Variants of a minibinder against bacterial ribosomal protein uL18

The starting design was a helical minibinder of 80 residues, modelled with its first two helices lying across the beta sheet and neighboring loops of uL18, a protein of the bacterial large ribosomal subunit. All structures, and every judgment of how a change affected binding, were computed rather than measured.

Target sequence: MVSKVDSNKARAKRHKRVRNKISGTASTPRLCVYRSLSNIYAQIIDDTKGVTLASASTLDKDIDGYGGNKDAAKKVGLAIAKAAQEKGIESVVFDRGGYLYHGRVKEVAEGAREGGLKF

Starting design: MRERIDRLFDRAFRLYVEALRRGLASREIVRRFLRIMRMFQEFDINADEGDEGEEEEENEELVRLMREFIEELERVLRAQ

Here is the predicted structure of the unmutated complex.
């Protein structure tokens, strides 16, 4: 009971600090990536207002094929960049959260850059 | 547990995006969903890295919050 609680507190504090380094504003909102077993999701968030400015995911019918692979992730990145441009958003801060910058998370970021988002 | 939480999150996300598109996502709905997103991401990282059951109480809370959120969004979308 006691020793595992201490380990969990240390891990939680480390994760909180990472997330606290990345915050978005209206002019430079936060691009967040989330994944599930079969899907990948992206949102652009204005943290000063607590609102979603744009979203894209493999749940969108316009993104072909299986949603759990790197190709689909890149298409989500391109889609979120297009949605951002329609809202006049040119620059974001990328928030990989606690994910490693690898695989599907990296492909979303690469797709967003190819679509014209700066970060 | 992973598949259950993933299915709930997929559904919650679909309903949230639909609510956004229809202009039905109040500030409270947005705030609750952003909280769910943060909790889901932490769950996913912990499960993927084999950092198991030590947060079992938090996982059950995530399930409850997602179920309540889904029910609320279903009500909001149905009322229109």
């Amino acid at each position: 009971m006691v020793s595992k609680v201490d380990s969990n507190k240390a891990r939680a504090k480390r994760h909180k600090r990472v997330r606290n380094k990345i915050s978005g504003t209206a002019s430079t909102p936060r691009l967040c990536v989330y994944r599930s077993l079969s899907n990948i999701y992206a949102q652009i968030i204005d943290d000063t207002k607590g609102v979603t400015l744009a979203s894209a995911s493999t749940l969108d019918k316009d993104i072909d094929g299986y949603g759990g692979n790197k190709d689909a992730a890149k298409k989500v990145g391109l889609a979120i960049a297009k949605a951002a441009q329609e809202k006049g958003i040119e620059s974001v801060v990328f928030d990989r959260g606690g994910y490693l910058y690898h695989g599907r998370v990296k492909e979303v970021a690469e797709g967003a850059r190819e679509g014209g988002l700066k970060f | 547990m992973r598949e259950r939480i993933d299915r709930l999150f997929d559904r919650a996300f679909r309903l949230y995006v639909e609510a956004l598109r229809r202009g039905l996502a109040s500030r409270e709905i947005v705030r609750r969903f952003l909280r769910i997103m943060r909790m889901f991401q932490e769950f996913d990282i912990n499960a993927d890295e084999g950092d198991e059951g030590e947060e079992e109480e938090e996982n059950e809370e995530l399930v409850r919050l997602m179920r309540e959120f889904i029910e609320e969004l279903e009500r909001v979308l149905r009322a229109q």

On the binder's first helix, Phe9 and Phe13 rested against target Tyr41. On the second, Phe40, Gln41 and Asp44 met the target stretch from Val33 to Ser36, with Asp44 and Asp48 forming salt bridges to target Arg35. An acidic loop then reached toward a basic helix of the target.

The first candidate, Phe13Met+Glu42Pro, left predicted affinity about the same. Phe13 had touched target Tyr41, Gln43, Ser57 and Leu59, whereas methionine kept only Tyr41. Pro42 merely grazed target Arg19. The binder shifted, and new contacts along its second helix may have offset the losses. The starting design remained the running best.

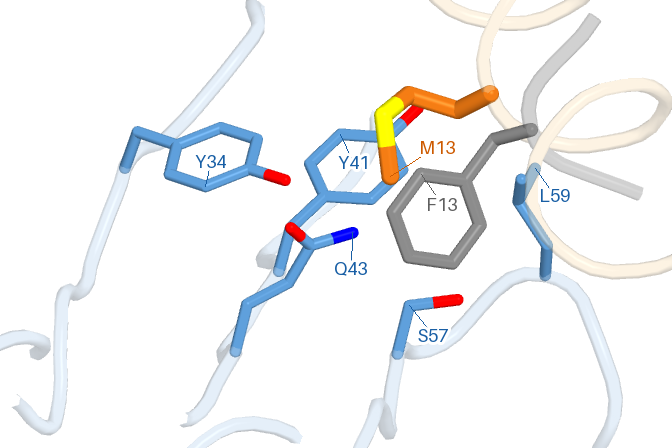
Phe13Met near target Tyr41, Gln43, Ser57 and Leu59, with the old side chain gray, the new one orange and target residues blue. Dashes in these pictures mark polar contacts in a single prediction; the text goes by what most predictions agree on, which may be fewer bonds.

Phe13Trp+Glu55Phe was predicted to boost binding greatly and became the running best. The tryptophan lay across target Tyr41, Ser55 and Leu59 and hydrogen-bonded to Ser57, something a phenyl ring cannot do. In the loop, Phe55 traded a salt bridge with target Arg11 for contact with Ala10, Arg11 and Arg14; arginines offer good surfaces for an aromatic ring. Either change, or both, could have supplied the gain.

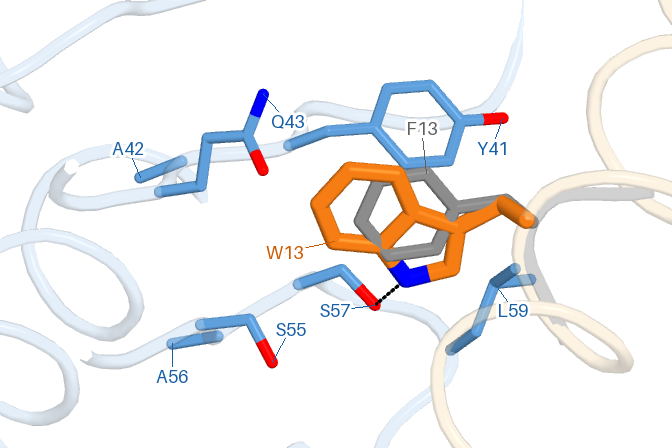
Phe13Trp beside target Tyr41, Ser55, Ser57 and Leu59.

Leu34Val+Asp44Glu was computed to be roughly neutral and was not kept. The shorter valine no longer reached target Ile45. Glu44 lay against target Ser36, giving up aspartate's salt bridge to Arg35 and hydrogen bond to Tyr99. Those particular links appeared dispensable, at least with an acid still in place.

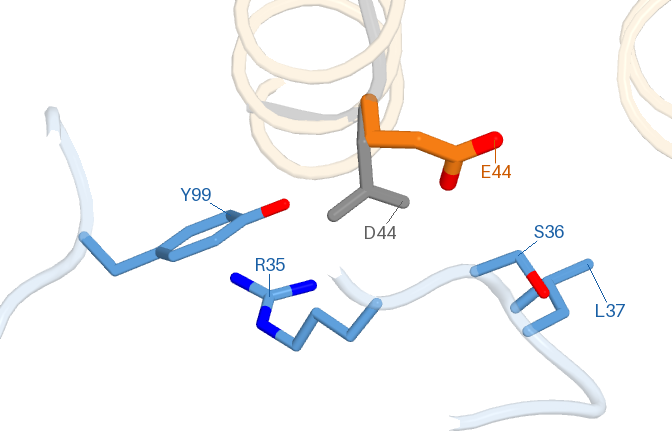
Asp44Glu beside target Arg35, Ser36 and Tyr99.

With Ile45Arg, predicted affinity was lower. Isoleucine had nestled against target Arg17, Gly98 and Tyr99. The arginine lost Tyr99 and brought a positive charge close to Arg17, so repulsion was a likely cause.

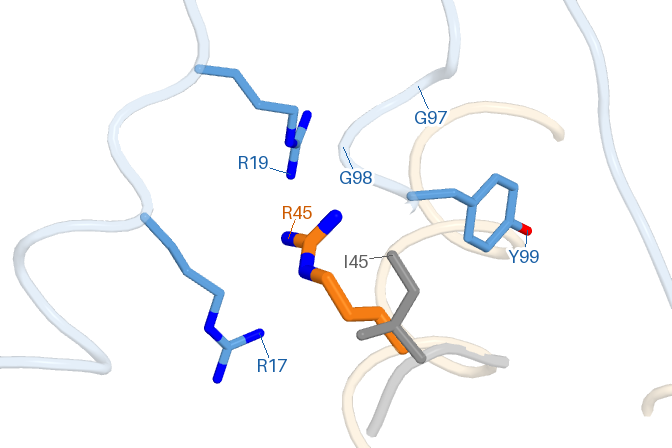
Ile45Arg among target Arg17, Gly98 and Tyr99.

Asp10Glu outperformed the running best in silico and was carried forward. Aspartate had hydrogen-bonded to target Asn39 and Tyr41, while the longer glutamate leaned on Leu59 instead. The contacts did not make clear why that exchange helped.

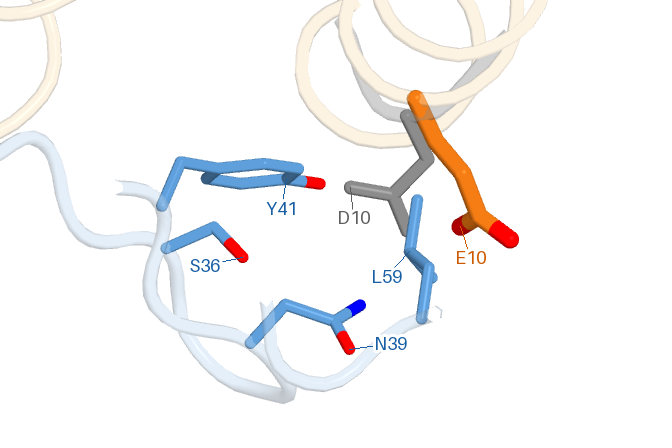
Asp10Glu with target Asn39, Tyr41 and Leu59.

Trp13Val was predicted to diminish binding sharply. Valine touched target Tyr41 and Leu59 but lost Ser55 and the hydrogen bond to Ser57. A short, branched side chain probably covered too little of the sheet, and valine also suits a helix less well than the other residues tried here.

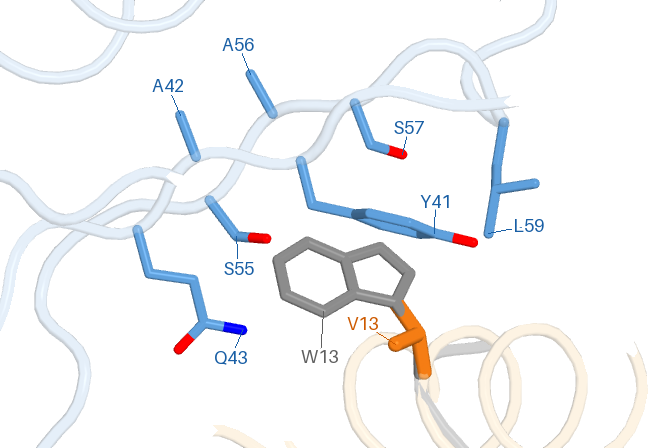
Trp13Val facing target Tyr41, Ser55, Ser57 and Leu59.

Phe40Leu was computed to be strongly unfavorable. The ring had lain along target Arg35 and Ser36, whereas leucine contacted Tyr34, and the binder's neighboring Gln41 lost its contact with that tyrosine and its bond to target Gly98. Hydrophobicity alone seemed insufficient where a flat aromatic face had been.

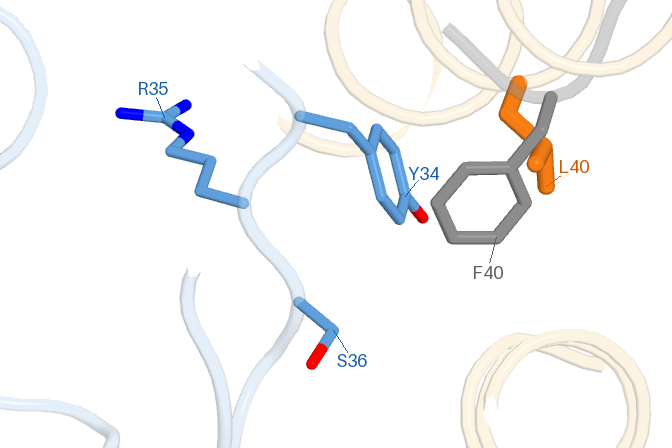
Phe40Leu alongside target Tyr34, Arg35 and Ser36.

Predicted affinity for Asp44His was much lower. Histidine settled against target Ser36 without the links to Arg35 and Tyr99. Glutamate had done much the same with no net penalty, which suggested that the costly loss was the negative charge near Arg35.

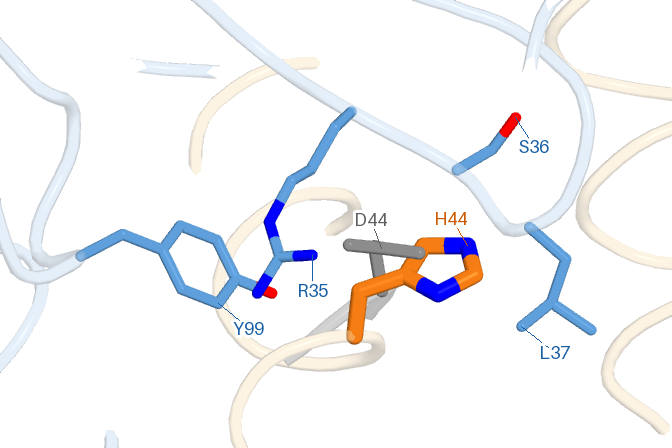
Asp44His near target Arg35, Ser36 and Tyr99.

Glu58Asp, on the third helix, was predicted to impair binding. Glutamate had formed salt bridges with target Arg11 and Arg14, while aspartate made no lasting contact. The charge was unchanged, so the shorter reach was probably responsible.

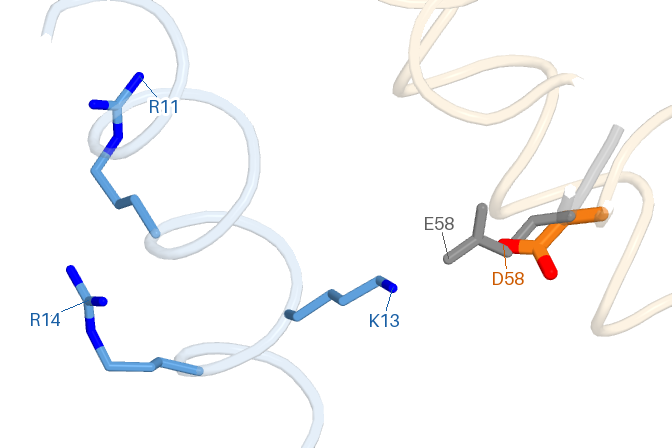
Glu58Asp opposite target Arg11, Lys13 and Arg14.

Asp44Ile underperformed in silico by a wide margin. Isoleucine touched target Tyr99 but could neither hydrogen-bond to it nor pair with Arg35. Like histidine, it pointed to a need for an acid at this position.

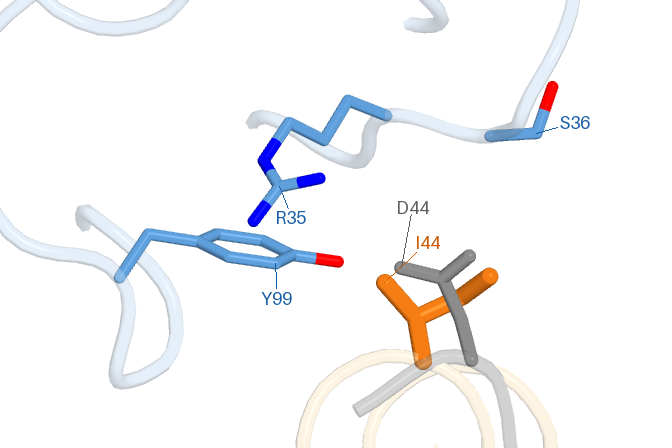
Asp44Ile with target Arg35, Ser36 and Tyr99.

Arg2Trp, at the start of the first helix, gave a far lower predicted affinity. Both side chains rested on target Leu37, so local contacts explained little. Farther away, binder Glu58 lost its salt bridge to target Arg14, though the connection was unclear.

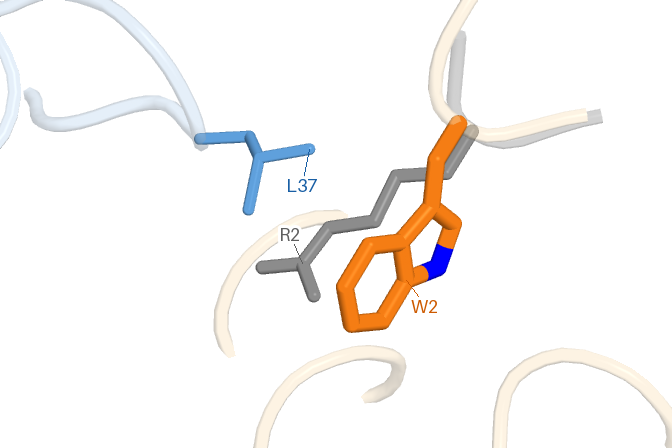
Arg2Trp next to target Leu37.

Asp6Ile was computed to be unfavorable. Aspartate had only brushed target Ser36 and Leu37, and isoleucine made fuller contact with that loop, yet this brought no benefit. The bridge from binder Glu58 to target Arg14 again disappeared and may have contributed.

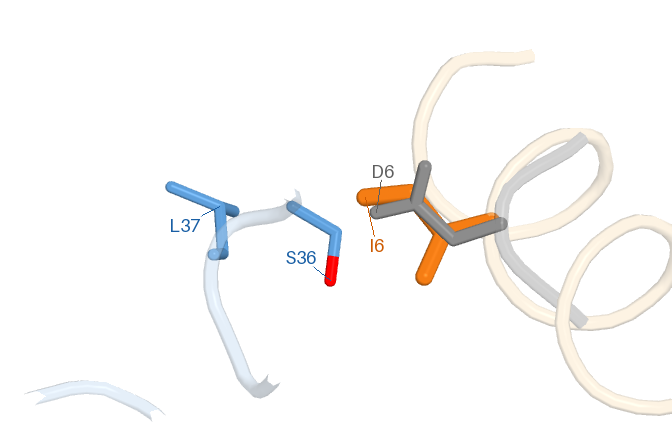
Asp6Ile beside target Ser36 and Leu37.

Arg27Trp+Gln41Trp was predicted to impair binding severely. Position 27 stayed at the fringe, near target Lys49. Gln41 had hydrogen-bonded to the backbone of target Val33 and Gly98; tryptophan contacted Tyr34, Asp95 and Gly97 but made neither bond. That loss was a plausible cause, although the two changes were not separated.

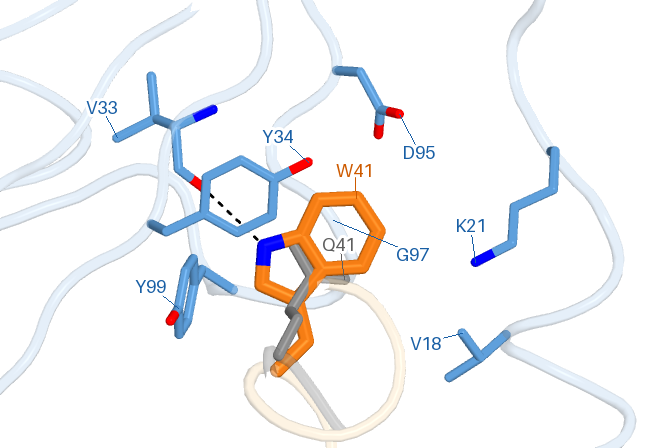
Gln41Trp among target Val33, Tyr34, Asp95 and Gly97.

Met37Tyr+Asp51Val underperformed the running best in silico. Methionine had touched target Tyr34 and Gln43, whereas tyrosine spread over Cys32, Tyr34 and Ile45 and hydrogen-bonded to Arg30. In the loop, Val51 kept target Ala10 but lost the salt bridge to Lys13. The added bulk, the missing charge or both may have outweighed the new contacts.

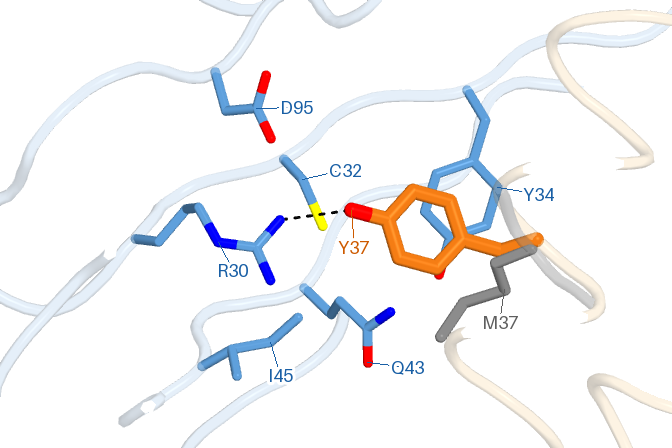
Met37Tyr over target Arg30, Cys32, Tyr34, Gln43 and Ile45.

Gln41Arg was predicted to diminish binding. Arginine kept the backbone bond to target Val33 and gained a salt bridge and backbone bond with Asp95, but it lost the bond to Gly98 and came close to the positive Arg30. A compact, neutral amide seemed to fit this site better than either larger residue.

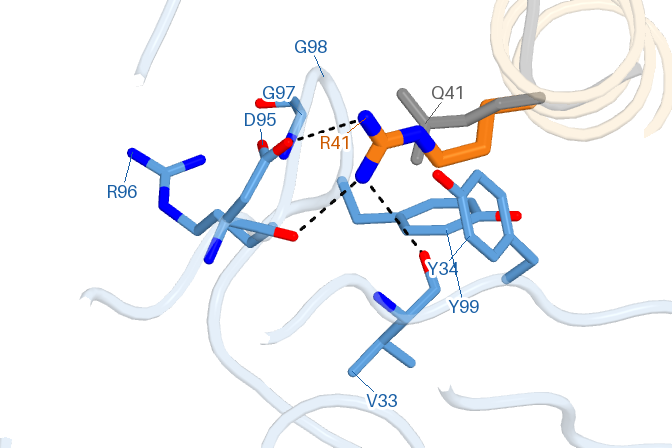
Gln41Arg near target Val33, Asp95, Gly98 and Tyr99.

With Met37Gly, predicted affinity was higher, and the change was kept. Glycine scarcely reached target Tyr34, but binder Phe9 and Trp13 now both contacted that ring. Removing the side chain may have let the aromatic residues settle around it. The same contacts had appeared in the candidate carrying Tyr37, however, so they were not a full explanation.

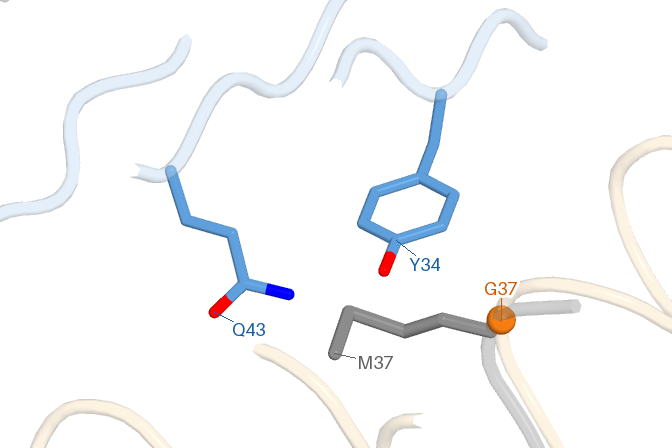
Met37Gly facing target Tyr34 and Gln43.

The best design overall carried Asp10Glu+Phe13Trp+Met37Gly+Glu55Phe. Its predicted affinity was far higher than that of the start, and its interface was modelled with confidence.

Final design: MRERIDRLFERAWRLYVEALRRGLASREIVRRFLRIGRMFQEFDINADEGDEGEFEEENEELVRLMREFIEELERVLRAQ

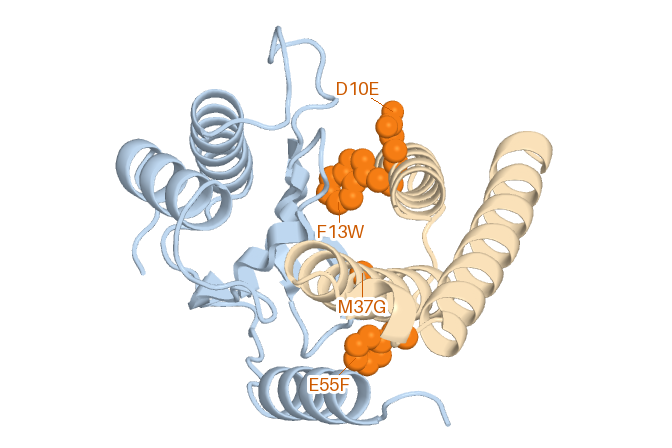
The whole final complex, with the target pale blue, the binder pale orange and the side chains that differ from the start as orange spheres.

Against this target, the predictions favored aromatic residues over the sheet and its edge: tryptophan at binder position 13, spanning target Tyr34, Tyr41 and Ser57, and phenylalanine at 40, along target Arg35. They preferred glutamine at 41 for bonding to the target backbone, isoleucine at 45, glutamate at 10, arginine at 2 and no side chain at 37. The target's basic surfaces were best met by an acid at 44 and a glutamate at 58, long enough to reach Arg11 and Arg14. Phenylalanine at 55 lay against those same arginines, although its own contribution was never isolated.

The predictions disfavored small aliphatic replacements for the rings at 13 and 40, loss of the acid at 44, a shorter acid at 58, positive charge at 41 or 45, and the hydrophobic residues tried at 2 and 6. Extra contact alone was a poor guide to predicted binding.